The surface this nanobody covers on its target, a DUF4224 domain-containing protein from Comamonadaceae, is mostly helical. Leucine and valine side chains lie among glutamates, glutamines and an arginine, offering both greasy patches and hydrogen-bond partners. All structures and outcomes here are computed predictions, untested by experiment.

Target sequence: MSEYLSNAELHQLTGYARSAEQTAWLKFRSIPHKQDGSRVIVSRVHVQSWLEGKPVLARAGMNVAAIR

Starting nanobody: EVQLVESGGGVVQPGRSLRLSCAASGFTFSSSFMHWVRQAPGKGLEWIGNIFDGGGTFYNPSLKSLVTISRDDSTNTLYLQMNSLRAEDTAIYYCARLKNMNLDPGAAGSYWGKGTLVTVSS

The predicted pose of the binder on its target:
């Protein structure tokens, strides 16, 4: 399994295809990342750590996604 | 039209394992970002985990030792394996195709199945 999210995985995770929007999504959530050309690099460990820092139970939806 | 149909629910004894299935149609399943979500009686929605189109997964930290999500792109089927079931795992289990990590059922681009009931009872 790759140590880093693929371009497709990052698109799916953030909901954005463009690197500027992906970067903003990650910065708002304090998920470590780096720019390599047009690609945003994010490790699976850092995404999982972000999940572990947020309760997902009994809040209708993810904490960072907020229920509308 | 997008359709998601969950199956495999029923009454099971505590300590047992259960595998749920979600049959998908109306979209390219092999390139989809799929999720399992559950709702216990009187509770809000609880995200279980996801699976990317390449098979990578993330899980709700409180459940990750008990669940495994997999997909079979040749049969357009998403699976949820649950082990060591407890009474608190009684819930309606939904599969969902979500645009991102937004769990709001009303969010644009989200599609949900009708759910399958799992009852864990001695």
């Amino acid at each position: 399994m790759s140590e880093y999210l693929s371009n497709a995985e990052l698109h799916q995770l953030t909901g954005y295809a463009r690197s500027a929007e992906q970067t903003a999504w990650l910065k708002f959530r304090s998920i470590p990342h780096k720019q390599d050309g047009s690609r945003v690099i994010v490790s699976r460990v850092h995404v999982q750590s972000w999940l572990e820092g947020k309760p997902v139970l009994a809040r209708a939806g993810m904490n960072v996604a907020a229920i509308r | 039209e997008v359709q998601l149909v969950e199956s495999g629910g029923g009454v099971v004894q505590p300590g047992r394992s259960l595998r749920l299935s979600c049959a998908a149609s109306g979209f390219t399943f092999s390139s989809s970002f799929m999720h399992w979500v559950r709702q216990a009686p009187g509770k809000g929605l609880e995200w279980i985990g996801n699976i990317f189109d390449g098979g990578g997964t993330f899980y709700n930290p409180s459940l990750k030792s008990l669940v495994t999500i997999s997909r079979d792109d040749s049969t357009n089927t998403l699976y949820l394996q649950m082990n060591s079931l407890r009474a608190e795992d009684t819930a309606i289990y939904y599969c969902a195709r979500l645009k991102n990590m937004n769990l709001d059922p009303g969010a644009a681009g989200s599609y949900w199945g009708k759910g399958t009931l799992v009852t864990v009872s001695s």

Numbering runs sequentially along each chain, not by an antibody scheme. Each mutant is made from, and compared with, the working design, meaning the best so far.

## Serine at 53

Does p.Asp53Ser weaken the interaction between binder and target?

Prediction: No, it tightens greatly, and the substitution is carried forward.

At this CDR2 position, both residues hydrogen-bond to target Gln12 through backbone and side chain. Those unchanged contacts don't explain the gain, though a smaller, uncharged residue may fit more comfortably.

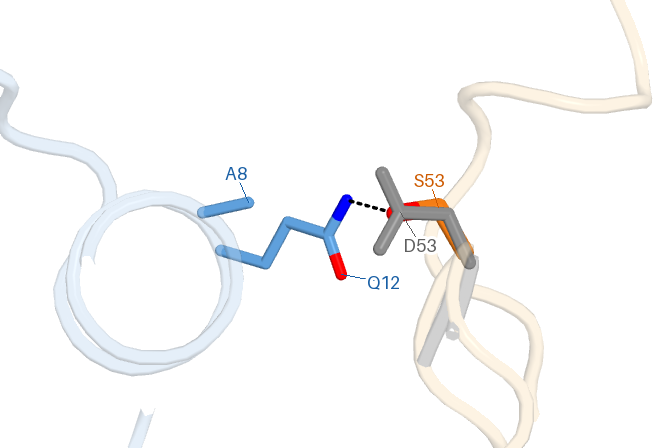
Binder p.Asp53Ser, with the old side chain gray, the new one orange, and target Ala8 and Gln12 blue. Dashes in these pictures mark polar contacts in a single prediction; some don't hold up in repeat predictions, and the text doesn't count them.

## Tyrosine at 53

Which direction does binding move with p.Ser53Tyr?

Prediction: Sharply downward.

Serine hydrogen-bonds to target Gln12, whereas the tyrosine mutant cannot be placed reliably on the target. Tyrosine also has a hydroxyl, but on a ring probably too bulky for this spot.

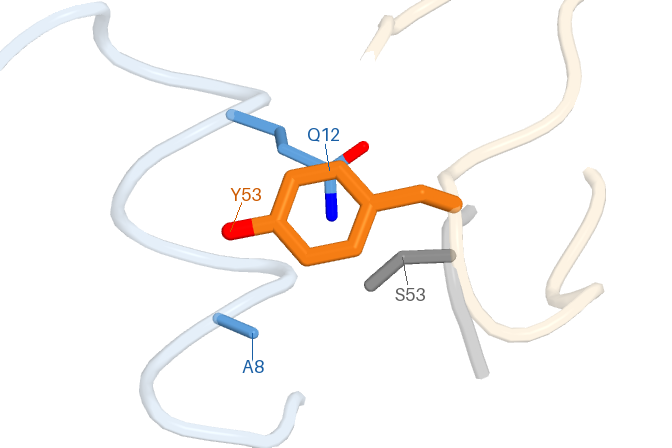
Binder p.Ser53Tyr beside target Ala8 and Gln12.

## Asparagine at 58

Gain, loss or no change from p.Phe58Asn?

Prediction: A large loss.

Phe58 in CDR2 rests against target Leu5, Arg44, Val47, Gln48 and Leu51. With asparagine, no convincing complex emerges. A short polar amide presumably cannot cover this largely hydrophobic patch.

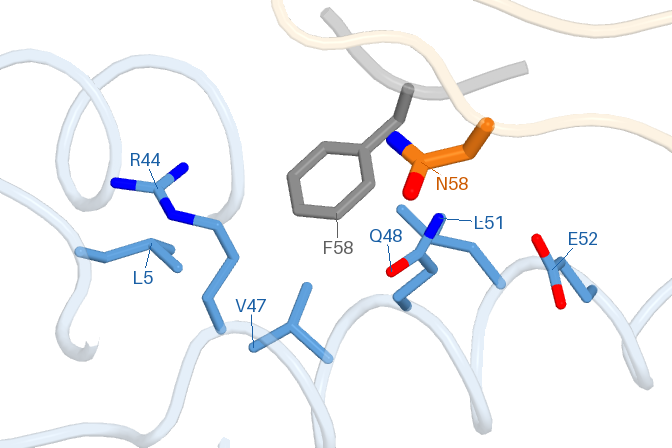
Binder p.Phe58Asn among target Leu5, Arg44, Val47, Gln48, Leu51 and Glu52.

## Lysine at 52

Does p.Phe52Lys weaken or strengthen binding to the target?

Prediction: It weakens binding severely.

Phe52 in CDR2 lies against target Glu9, Gln12 and Leu13. Lysine could in principle pair with the glutamate, yet the mutant's placement is uncertain, suggesting that the flat ring matters more than a complementary charge.

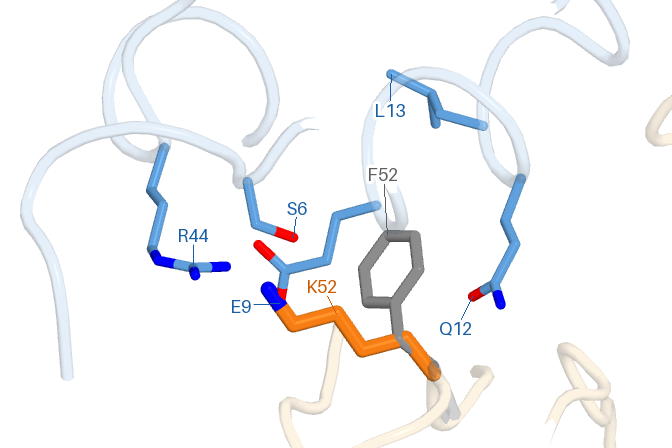
Binder p.Phe52Lys, overlaid on the working design's pose, near target Glu9, Gln12 and Leu13.

## Leucine at 59

Is the p.Tyr59Leu mutant expected to be the better binder?

Prediction: No, it is comparable, and tyrosine stays.

Tyr59 in CDR2 only grazes target Gln48 and Leu51, and leucine grazes just Gln48. Elsewhere, binder Lys64 gains a salt bridge to target Glu52, without evident net benefit.

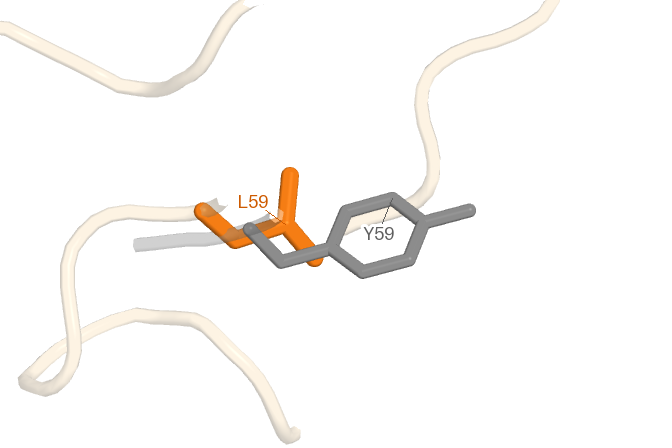
Binder p.Tyr59Leu, with no target residue close enough to draw.

## Threonine at 53

Does p.Ser53Thr weaken the interaction?

Prediction: Yes, it does.

Threonine keeps serine's hydrogen bonds to target Gln12 and also presses against it. The binder shifts, bringing its Leu45 and Pro105 onto target Met62. The extra methyl group may crowd the site, so more contact need not mean a better fit.

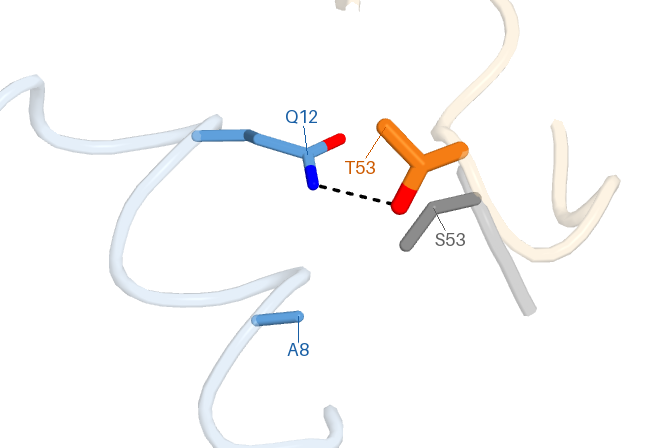
Binder p.Ser53Thr beside target Ala8 and Gln12.

## Arginine at 33

Which way does binding move with p.Phe33Arg?

Prediction: Steeply downward.

Phe33 in CDR1 covers target Gln12 and Leu13, as binder Phe52 does. The arginine mutant finds no dependable position, plausibly because a flexible, charged side chain makes a poor cover for leucine.

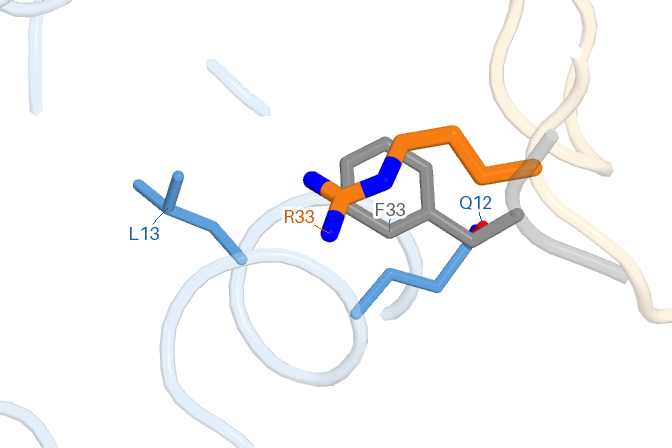
Binder p.Phe33Arg beside target Gln12 and Leu13.

## Phenylalanine at 59

Gain, loss or no change from p.Tyr59Phe?

Prediction: Essentially no change, so tyrosine remains.

With or without its hydroxyl, the ring just brushes target Gln48 and Leu51, while binder Leu45 picks up contact with target Val64. Together with the leucine result, this suggests a tolerant, peripheral position.

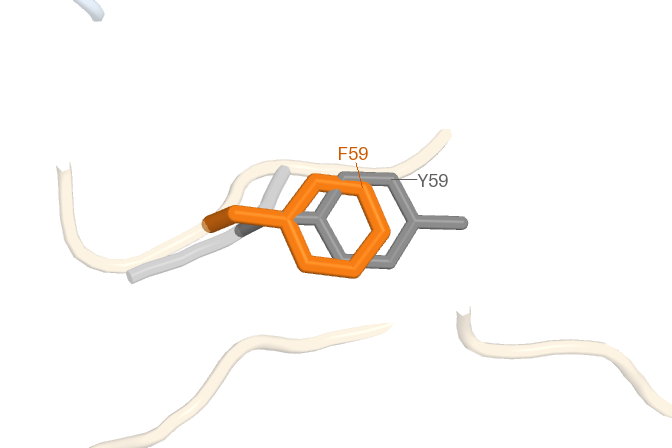
Binder p.Tyr59Phe, with no target residue near enough to show.

## Glutamate at 58

Does p.Phe58Glu weaken or strengthen binding?

Prediction: It weakens binding greatly.

Target Arg44 borders the ring and might seem a partner for glutamate, but no trustworthy bound arrangement results. Burying a charge beside target Leu5, Val47 and Leu51 is likely costly.

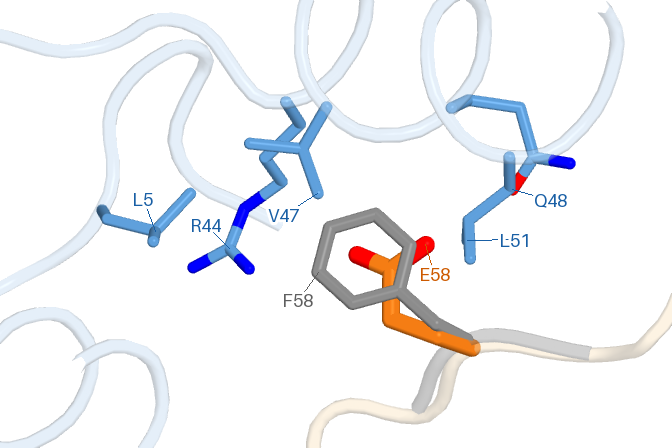
Binder p.Phe58Glu, overlaid on the working design's pose, among target Leu5, Arg44, Val47, Gln48 and Leu51.

## Valine at 58, leucine at 100

Is the mutant combining p.Phe58Val and p.Asn100Leu the better binder?

Prediction: No, it is far worse.

Asn100 in CDR3 sits against target Thr14 and hydrogen-bonds to its backbone, a bond leucine's side chain cannot make. Valine is hydrophobic but lacks the reach of binder Phe58. The mutant has no well-defined placement, and either substitution or both could be responsible.

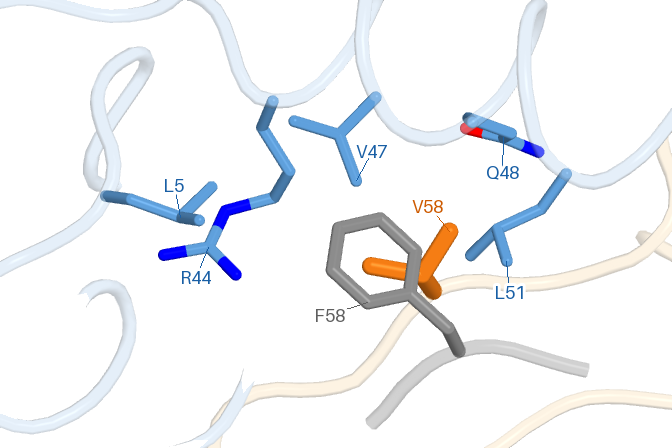
Binder p.Phe58Val among target Leu5, Arg44, Val47, Gln48 and Leu51.

## Isoleucine at 103

Does p.Leu103Ile weaken the interaction?

Prediction: No, it tightens, and isoleucine joins Ser53 in the working design.

Leu103 in CDR3 nestles against target Val64 and Ile67, whereas isoleucine only skims the latter. This reduced contact offers no clear reason for the improvement.

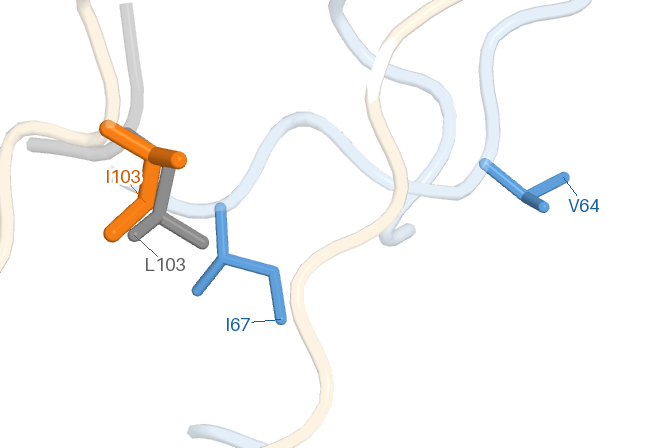
Binder p.Leu103Ile beside target Val64 and Ile67.

## Leucine at 52

Which direction does binding move with p.Phe52Leu?

Prediction: Far downward.

Leucine keeps the position hydrophobic, yet the binder no longer settles clearly on the target. Spanning target Glu9, Gln12 and Leu13 seems to require the ring's shape as well as its greasiness.

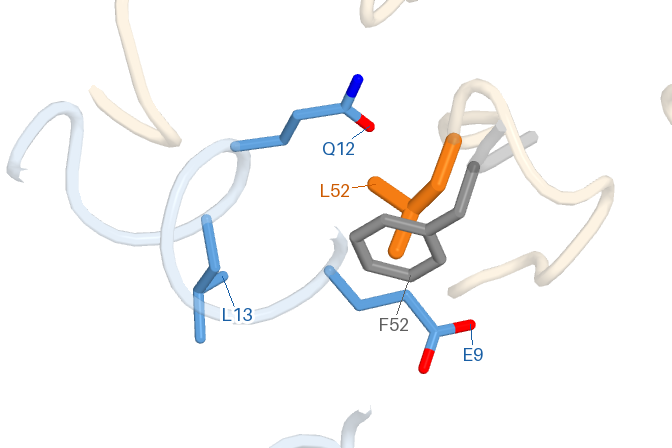
Binder p.Phe52Leu beside target Glu9, Gln12 and Leu13.

## Serine at 54, glycine at 100

Gain, loss or no change from p.Gly54Ser together with p.Asn100Gly?

Prediction: A large gain, and both are carried forward.

Gly54 in CDR2 has no consistent target contact, while serine leans on target Glu9 and hydrogen-bonds to it. By this stage binder Asn100 only brushes target Gln12 through Gly15, as does the glycine replacing it. The binder also shifts. The new bond and a slimmer CDR3 may both help, but their contributions cannot be separated.

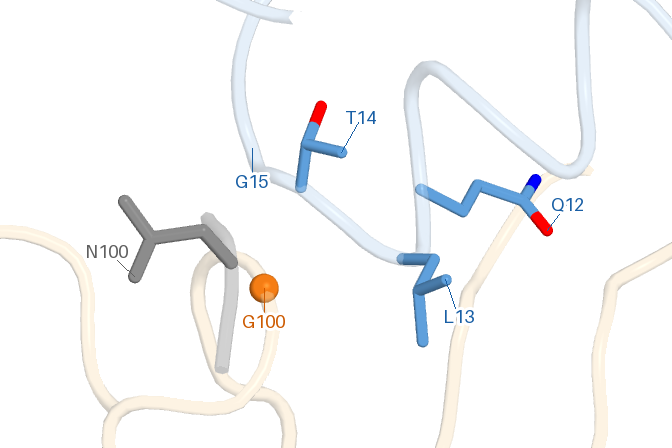
Binder p.Asn100Gly beside target Gln12, Leu13, Thr14 and Gly15.

## Valine at 54

Does p.Ser54Val weaken or strengthen binding?

Prediction: It weakens binding.

Valine still touches target Glu9 but has no hydroxyl, so the hydrogen bond disappears. The glutamate appears to prefer a small hydrogen-bond donor to a branched hydrocarbon.

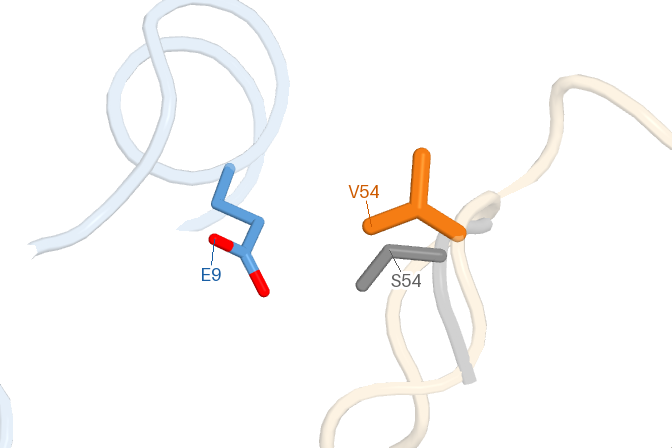
Binder p.Ser54Val beside target Glu9.

## Alanine at 100

Is the p.Gly100Ala mutant expected to bind better?

Prediction: No, it binds worse.

Where glycine skims the surface, alanine rests on target Thr14, and binder Met101 gains a backbone-to-backbone hydrogen bond with target Leu13. These additions don't explain the loss. Perhaps glycine allows a more relaxed loop shape.

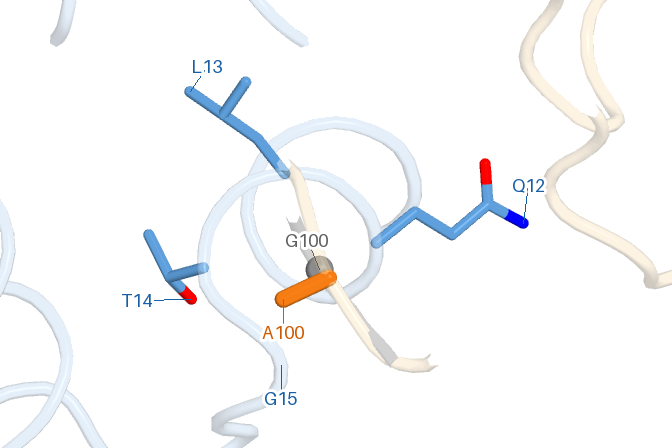
Binder p.Gly100Ala beside target Gln12, Leu13, Thr14 and Gly15.

## Tyrosine at 52

Does p.Phe52Tyr weaken the interaction?

Prediction: Yes, severely.

Adding just a hydroxyl to the ring that meets target Glu9, Gln12 and Leu13 leaves the binder's placement in doubt. There may be no room or partner for that group. Alongside lysine and leucine, this points to a site closely matched to phenylalanine.

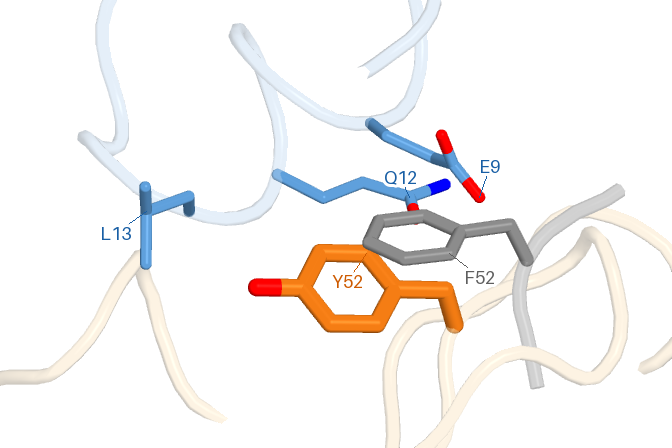
Binder p.Phe52Tyr beside target Glu9, Gln12 and Leu13.

## Glutamate at 99, serine at 103

Which way does binding move with p.Lys99Glu plus p.Ile103Ser?

Prediction: Sharply downward.

Lys99 in CDR3 lies against target Gly15, a contact glutamate loses. Binder Ile103 by now has no stable target contact, and serine merely grazes target Ala58. The binder shifts, and its Met101 gains a backbone hydrogen bond with target Leu13. Charge reversal or a less hydrophobic loop could be at fault, but neither substitution is tested alone.

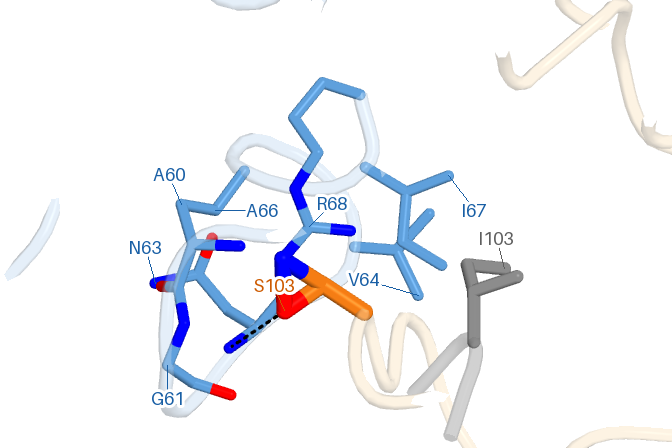
Binder p.Ile103Ser near target residues including Ala60, Val64 and Ile67.

## What this target wants

The best design overall carries p.Asp53Ser, p.Gly54Ser, p.Asn100Gly and p.Leu103Ile. It is predicted to bind far better than the start, with a confidently modelled interface.

Final nanobody: EVQLVESGGGVVQPGRSLRLSCAASGFTFSSSFMHWVRQAPGKGLEWIGNIFSSGGTFYNPSLKSLVTISRDDSTNTLYLQMNSLRAEDTAIYYCARLKGMNIDPGAAGSYWGKGTLVTVSS

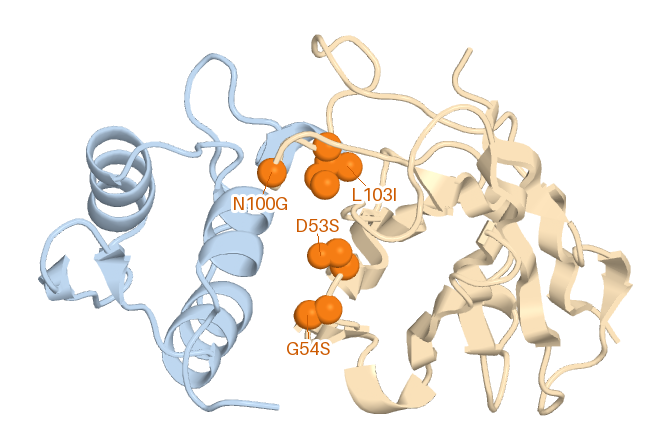
The whole final complex, with the target pale blue, the binder pale orange, and side chains that differ from the start as orange spheres.

The predictions favor an aromatic core: binder Phe33 and Phe52 over target Gln12 and Leu13, and binder Phe58 on the patch around target Leu5, Val47 and Leu51. Around it, binder Trp47 and Pro61 meet target Leu51, binder Met101 meets target Leu13 and Trp25, and binder Lys64 pairs with target Glu52, though no substitution tests these supporting contacts.

Beside the rings, the predictions favor small polar side chains, with binder Ser53 bonding to target Gln12 and binder Ser54 to target Glu9. In CDR3 they favor glycine at 100, isoleucine over leucine at 103 and, less certainly, keeping Lys99. Binder position 59 tolerates tyrosine, phenylalanine or leucine.

They argue against enlarging binder positions 53 and 100, removing the hydroxyl at 54, or replacing the core phenylalanines, even with a similar residue at 52 or a charge that seems to complement the target.